Side-chain requirements of a minibinder against a MafI family immunity protein

A glutamate on a helix of the target, a MafI family immunity protein from Xanthomonas, offers both its carboxylate and its backbone to a 78-residue minibinder. The structures and effects described here are all computed predictions, untested by experiment.

Target sequence: MSEVNKTFAKVIANFCNFLEFSDAKVVDQDAAVQMMEQLAFELQELPDIERVLLCSDLVSESLNYEGEVADFVKNLPSSLGLNE

Starting binder: NPIKRLPLSAAKLGLVGLQAEVFKIAVDYLREEKARTGRSPTYDEALSVIREILSDELLAMFSDRQLDKLTERIANKV

Predicted structure:
Amino acid sequence: MSEVNKTFAKVIANFCNFLEFSDAKVVDQDAAVQMMEQLAFELQELPDIERVLLCSDLVSESLNYEGEVADFVKNLPSSLGLNE
Amino acid sequence: NPIKRLPLSAAKLGLVGLQAEVFKIAVDYLREEKARTGRSPTYDEALSVIREILSDELLAMFSDRQLDKLTERIANKV
């Protein structure tokens, strides 16, 4: 039941980390920002219950990372405008 | 011409939405300044404009790296 949601949180974290931390020679900065904007838009359409669960799972997922990357993942709910 | 300042309620947009709003406001302002002065903005001028748009509370949502990237994007767009 919650295993699908934890997998989605891991997928989201991994792709956001790629977009945020890739060198500009690997990922164009404006393109990365546009992808993050699209992700935020789509996730903001989640029903409230699913959105709250995703945010909880993202915070838990941050424990699998270290340093600046862990901080970024922990802040994804706020960064993506998913908190009310 | 005063720089548009975002209300604290803009925090609900999240970092991603907030940086999109700052980018729009800053680029528009600096393009008007460039048209008037004939000079492109420096990094420090772009950063100064960002700090006029954002309260300290909103600025705190950005890491140093995120703020640096936004400043560079604005300066390069102008």

That glutamate, target E20, meets R65, Q66 and K69 on the binder's fifth helix, while binder R73 reaches target Q29, D30 and V33. On the binder's second helix, L15 and V16 form backbone hydrogen bonds with target S79. All mutations are in the binder, and each variant is built on the running best, initially the starting design.

1. L13->V + L15->I + R73->Q alters a leucine grazing target Q44, L80 and G81, a leucine bonded to target S79, and the arginine paired with target D30. It likely makes a far looser binder than the running best. No reliable binding mode emerges. Losing the salt bridge or adding β-branched side chains could be responsible.

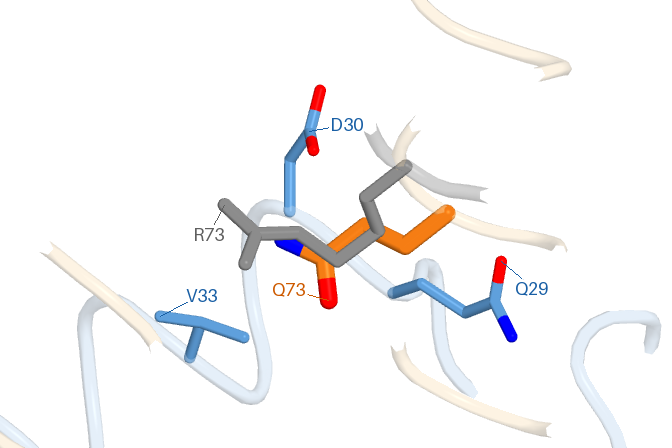
R73->Q beside target Q29, D30 and V33, with the old side chain gray, the new one orange and target residues blue. Throughout, dashed lines are the polar contacts of just the one model drawn; the text counts only contacts that most of the models share.

2. A20->G + R65->K + K69->P changes an alanine brushing target E37, an arginine engaging target E20, F21 and E68, and a lysine bonded to the target E20 backbone. Predicted recognition of the target is far poorer than in the running best. The binder cannot be placed with confidence. Glycine and proline may destabilize their helices, and lysine may substitute poorly for arginine.

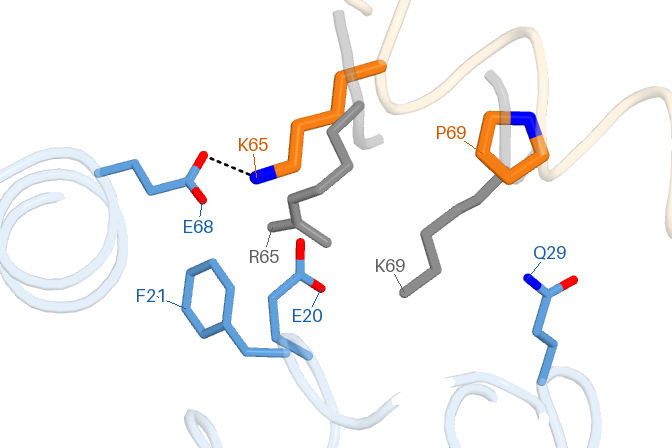
R65->K + K69->P with target E20, F21, Q29 and E68.

3. R65->Q alone replaces the arginine that forms salt bridges with target E20 and E68, bonds to the E20 backbone and rests against target F21. The predicted binding outlook is strongly negative. The complex is left ill defined, probably because the shorter, neutral glutamine cannot pair with these carboxylates.

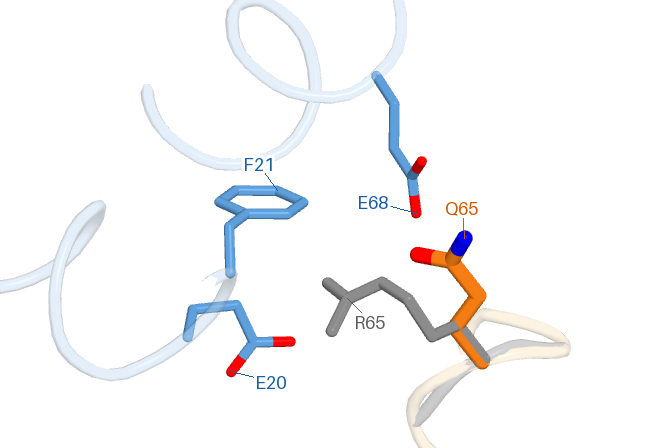
R65->Q, laid onto the earlier design's pose, with target E20, F21 and E68.

4. K69->R + K77->R exchanges one lysine bonded to the target E20 backbone and another with no lasting contact. It likely makes a tighter binder than the running best, and both mutations are carried forward. R69 forms a salt bridge with target E20 and lies against target Q29, while R77 pairs with target D30. Arginine's longer reach and broad guanidinium group plausibly suit these acids, though neither mutation is tested alone.

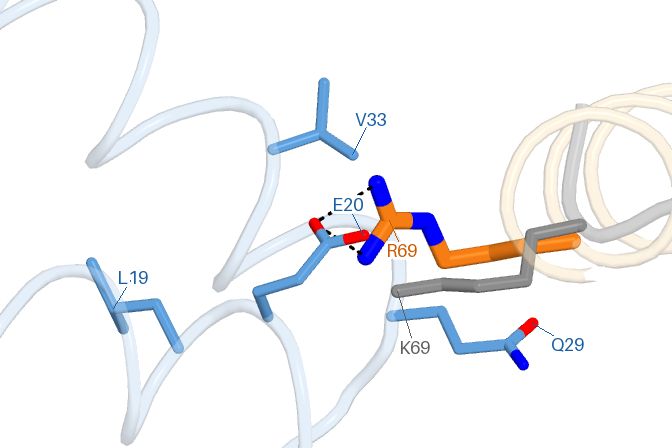
K69->R with target L19, E20, Q29 and V33.

5. E32->S removes a charge from the second helix, at a position without steady target contact. Modelled recognition is about equal to that of the running best, which is retained. Serine is equally disengaged, consistent with the indifference, although binder R69 gains a hydrogen bond to the target E20 backbone.

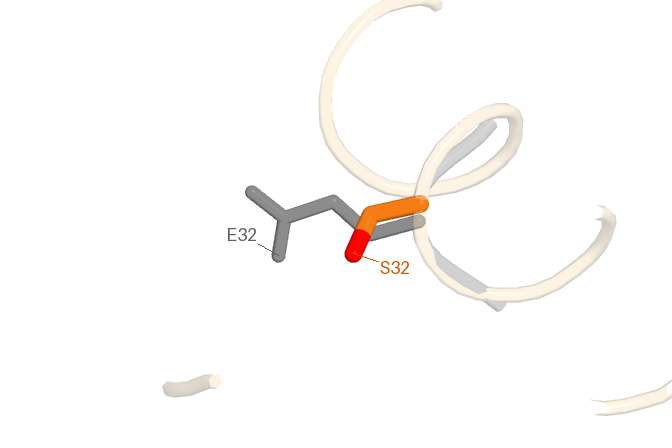
E32->S, with no target residue near enough to draw.

6. L13->Y + L15->Q + E57->P changes a leucine now skimming target S79 and G81, the leucine bonded to S79, and a glutamate outside the interface. The binding outlook is likely positive, and this becomes the running best. Y13 lightly touches target S79, L80 and G81, Q15 preserves the backbone bond, and P57 stays unengaged. Binder Q19 also settles against target V33, but these modest changes do not identify a cause.

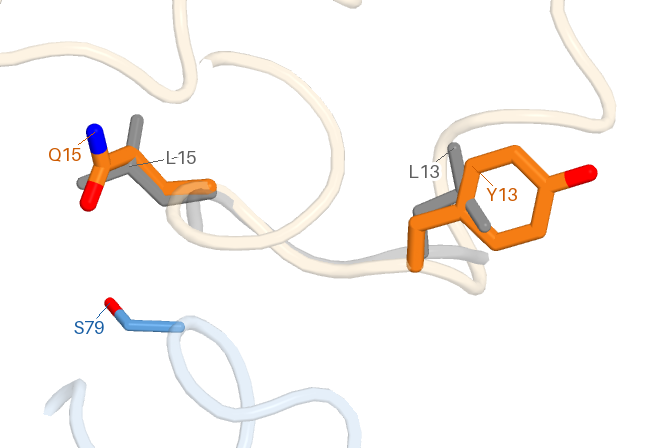
L15->Q + L13->Y with target S79.

7. V22->A shortens a second-helix residue that has no persistent target partner. It is predicted to tighten binding relative to the running best and is kept. A22 also lacks a partner, but binder Q19 trades its contact with target V33 for a hydrogen bond to target E37. The smaller side chain may let the helix sit differently.

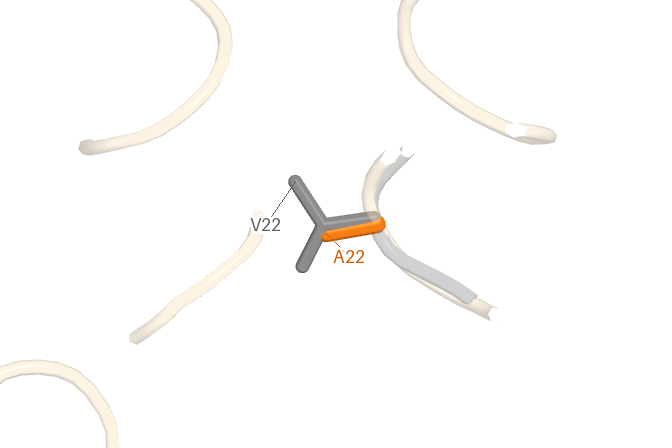
V22->A, with no target residue within drawing distance.

8. R73->Y replaces the arginine lying across target Q29 and V33 and paired with target D30. Computed recognition is poorer than in the running best. Tyrosine contacts the same residues, but offers D30 a hydrogen bond in place of a salt bridge. Binder Q19 loses its bond to target E37, and binder Q66 and R69 lose packing against target E20 and Q29, respectively. Positive charge appears useful here.

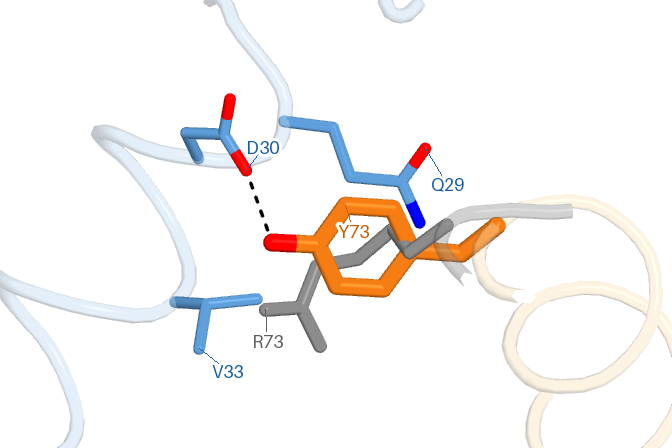
R73->Y with target Q29, D30 and V33.

9. Q15->L + D44->S restores leucine at the position bonded to target S79 and replaces an aspartate outside the interface. The expected effect on binding is strongly negative. L15 keeps the S79 contacts and S44 makes no steady ones, while binder Q19 slips from target E37 back to V33. Together with variant 6, this hints that glutamine suits position 15, but the contacts hardly explain so large a loss.

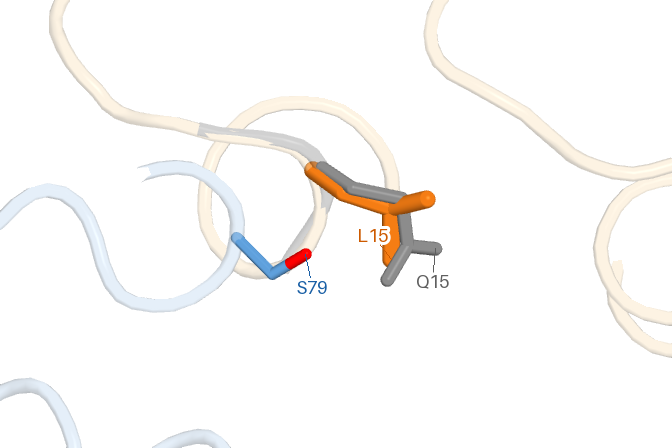
Q15->L with target S79.

10. V16->I enlarges the valine nestled against target M36, E37 and S79. It likely makes a looser binder than the running best. Isoleucine retains the M36 and E37 contacts and the backbone bond to S79, but no longer packs against that serine, suggesting little room for an extra carbon.

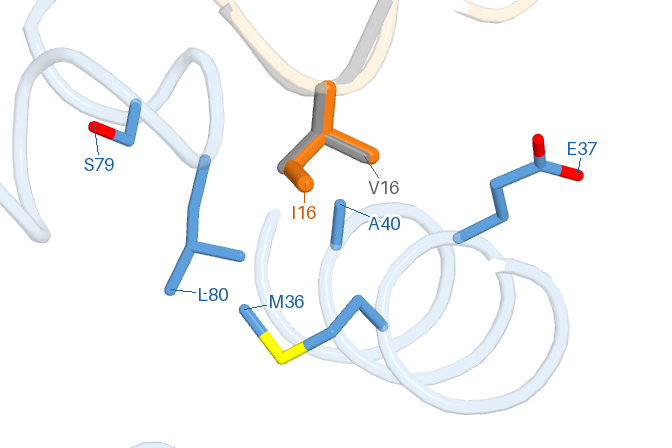
V16->I with target M36, E37, A40, S79 and L80.

11. V16->F + A20->G + R65->E changes the same valine, the alanine now resting on target E37, and the arginine linking target E20 and E68. Predicted recognition falls far below that of the running best. No dependable complex is obtained. Charge repulsion at position 65 is a likely cause, possibly compounded by crowding at 16 and flexibility at 20.

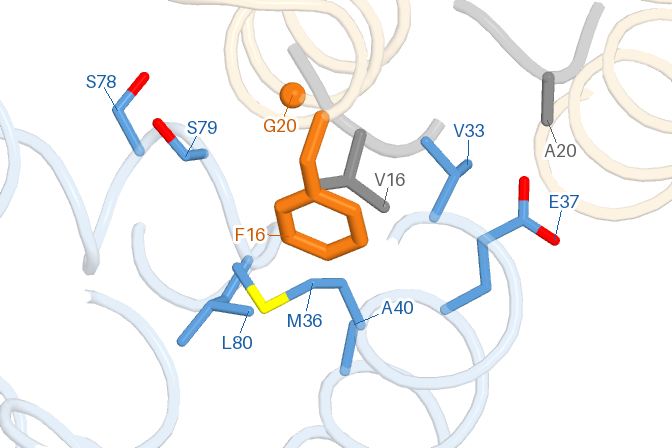
V16->F + A20->G with target V33, M36, E37, A40, S78, S79 and L80.

12. E72->N neutralizes a glutamate that only grazes target Q29. The binding outlook is likely neutral, and the running best stands. Asparagine has no lasting contact, so the original touch probably contributes little.

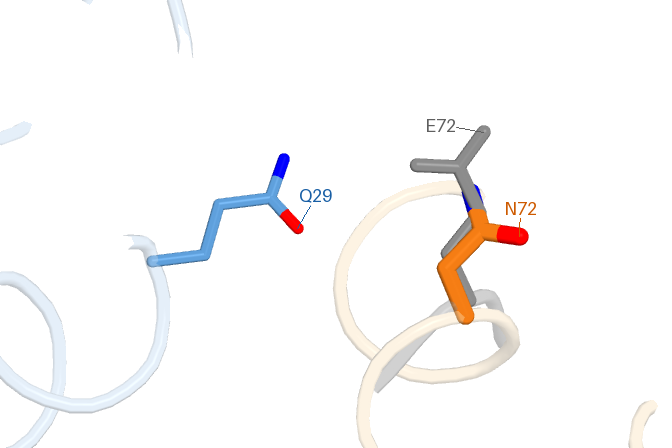
E72->N with target Q29.

13. Q19->E + Q66->E + E72->L replaces the glutamines bonded to target E37 and E20, respectively, and the glutamate near target Q29. Binding is expected to be much looser than in the running best. E19 loses its bond and leans on target V33, E66 sits close to the like charge of target E20, and L72 is unengaged. Repulsion from the acidic surface is the simplest reading.

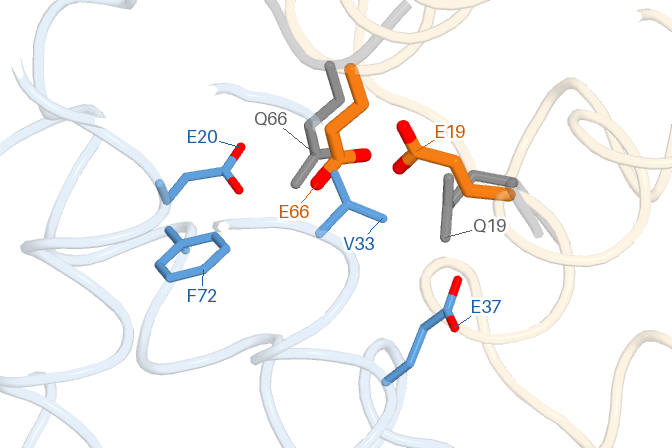
Q66->E + Q19->E with target E20, V33, E37 and F72.

14. K12->Y + R73->L removes a lysine brushing target G81 and E84 and the arginine paired with target D30. Modelled recognition is far poorer than in the running best. The binder's placement becomes uncertain. Leucine's inability to pair with D30 fits the other substitutions at position 73, although Y12 may contribute.

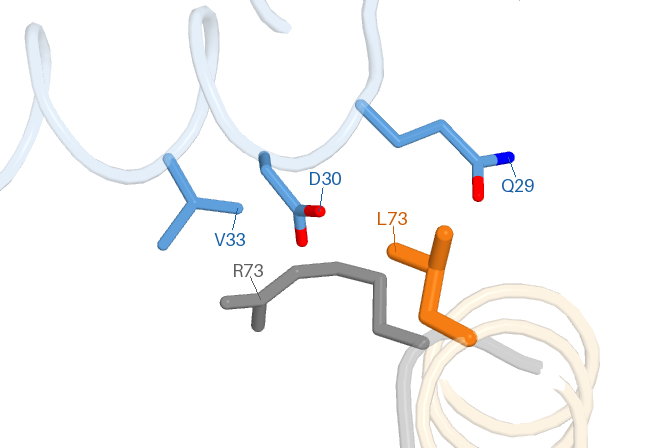
R73->L, laid onto the earlier design's pose, with target Q29, D30 and V33.

15. Q19->R + S63->Q + R65->M alters the glutamine bonded to target E37, a loop serine without steady contact, and the arginine spanning target E20, F21 and E68. The computed binding outlook is strongly negative. No convincing arrangement results. Methionine could in principle cover F21 but cannot form salt bridges, a plausible cause that is not separable from the other mutations.

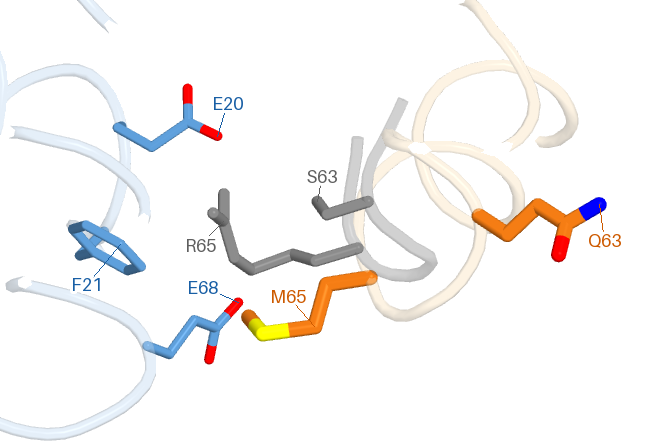
R65->M + S63->Q, laid onto the earlier design's pose, with target E20, F21 and E68.

16. K12->Q + R65->S neutralizes the lysine near target G81 and E84 and the arginine paired with target E20 and E68. It likely makes a far looser binder than the running best. Q12 merely skims G81, S65 scarcely reaches E20 and E68, and binder Q19 gains contact with target V33. The missing salt bridges and lost packing against target F21 probably dominate.

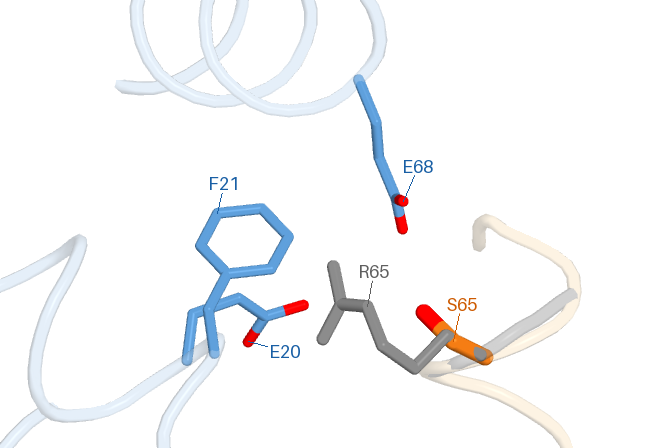
R65->S with target E20, F21 and E68.

17. R65->H + Q66->R + E72->D changes that same arginine, the neighboring glutamine bonded to target E20, and the glutamate grazing target Q29. Predicted recognition is far poorer than in the running best. The binding mode is unresolved. Histidine is shorter and mostly uncharged, and an arginine one position along apparently cannot compensate in this combination.

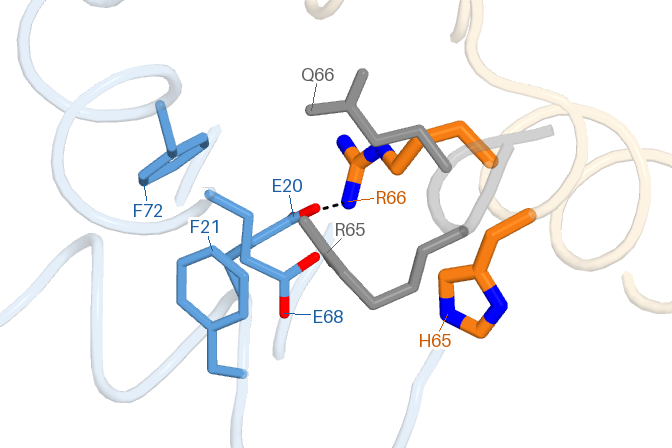
R65->H + Q66->R with target E20, F21, E68 and F72.

The overall best is variant 7, carrying L13->Y + L15->Q + V22->A + E57->P + K69->R + K77->R. It is predicted to bind far better than the starting design, through a confidently modelled interface.

Final binder: NPIKRLPLSAAKYGQVGLQAEAFKIAVDYLREEKARTGRSPTYDEALSVIREILSDPLLAMFSDRQLDRLTERIANRV

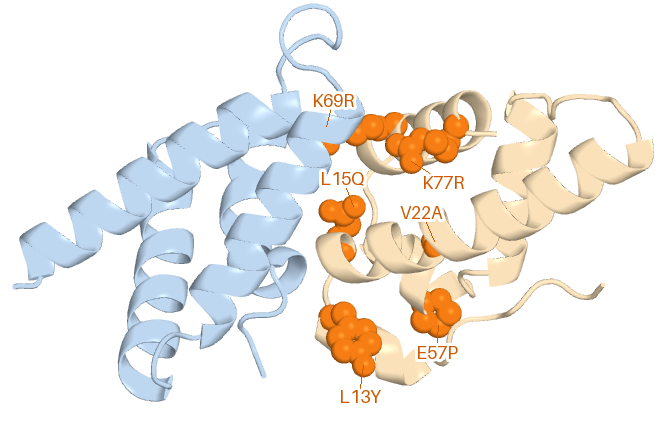
The final complex, with the target pale blue, the binder pale orange and side chains that differ from the start as orange spheres.

The predictions favor a binder that meets this acidic surface with arginines along its fifth helix. R65, which links target E20 and E68 and covers target F21, has the clearest support, as every variant lacking it fares far worse. R73 is preferred opposite target D30, and R69 and R77, supported as a pair, add salt bridges to target E20 and D30. Neutral hydrogen-bond donors at binder positions 19 and 66 appear to suit target E37 and E20.

On the second helix, the predictions favor backbone bonds from positions 15 and 16 to target S79, with a compact valine at 16 and possibly glutamine at 15. Binder A20 rests against target E37, and alanine at 22 seems to help indirectly. They argue against losing the arginine at 65 or 73, enlarging position 16 and, on the weaker evidence of combined mutations, facing the target's carboxylates with acids or putting glycine or proline within the contacting helices.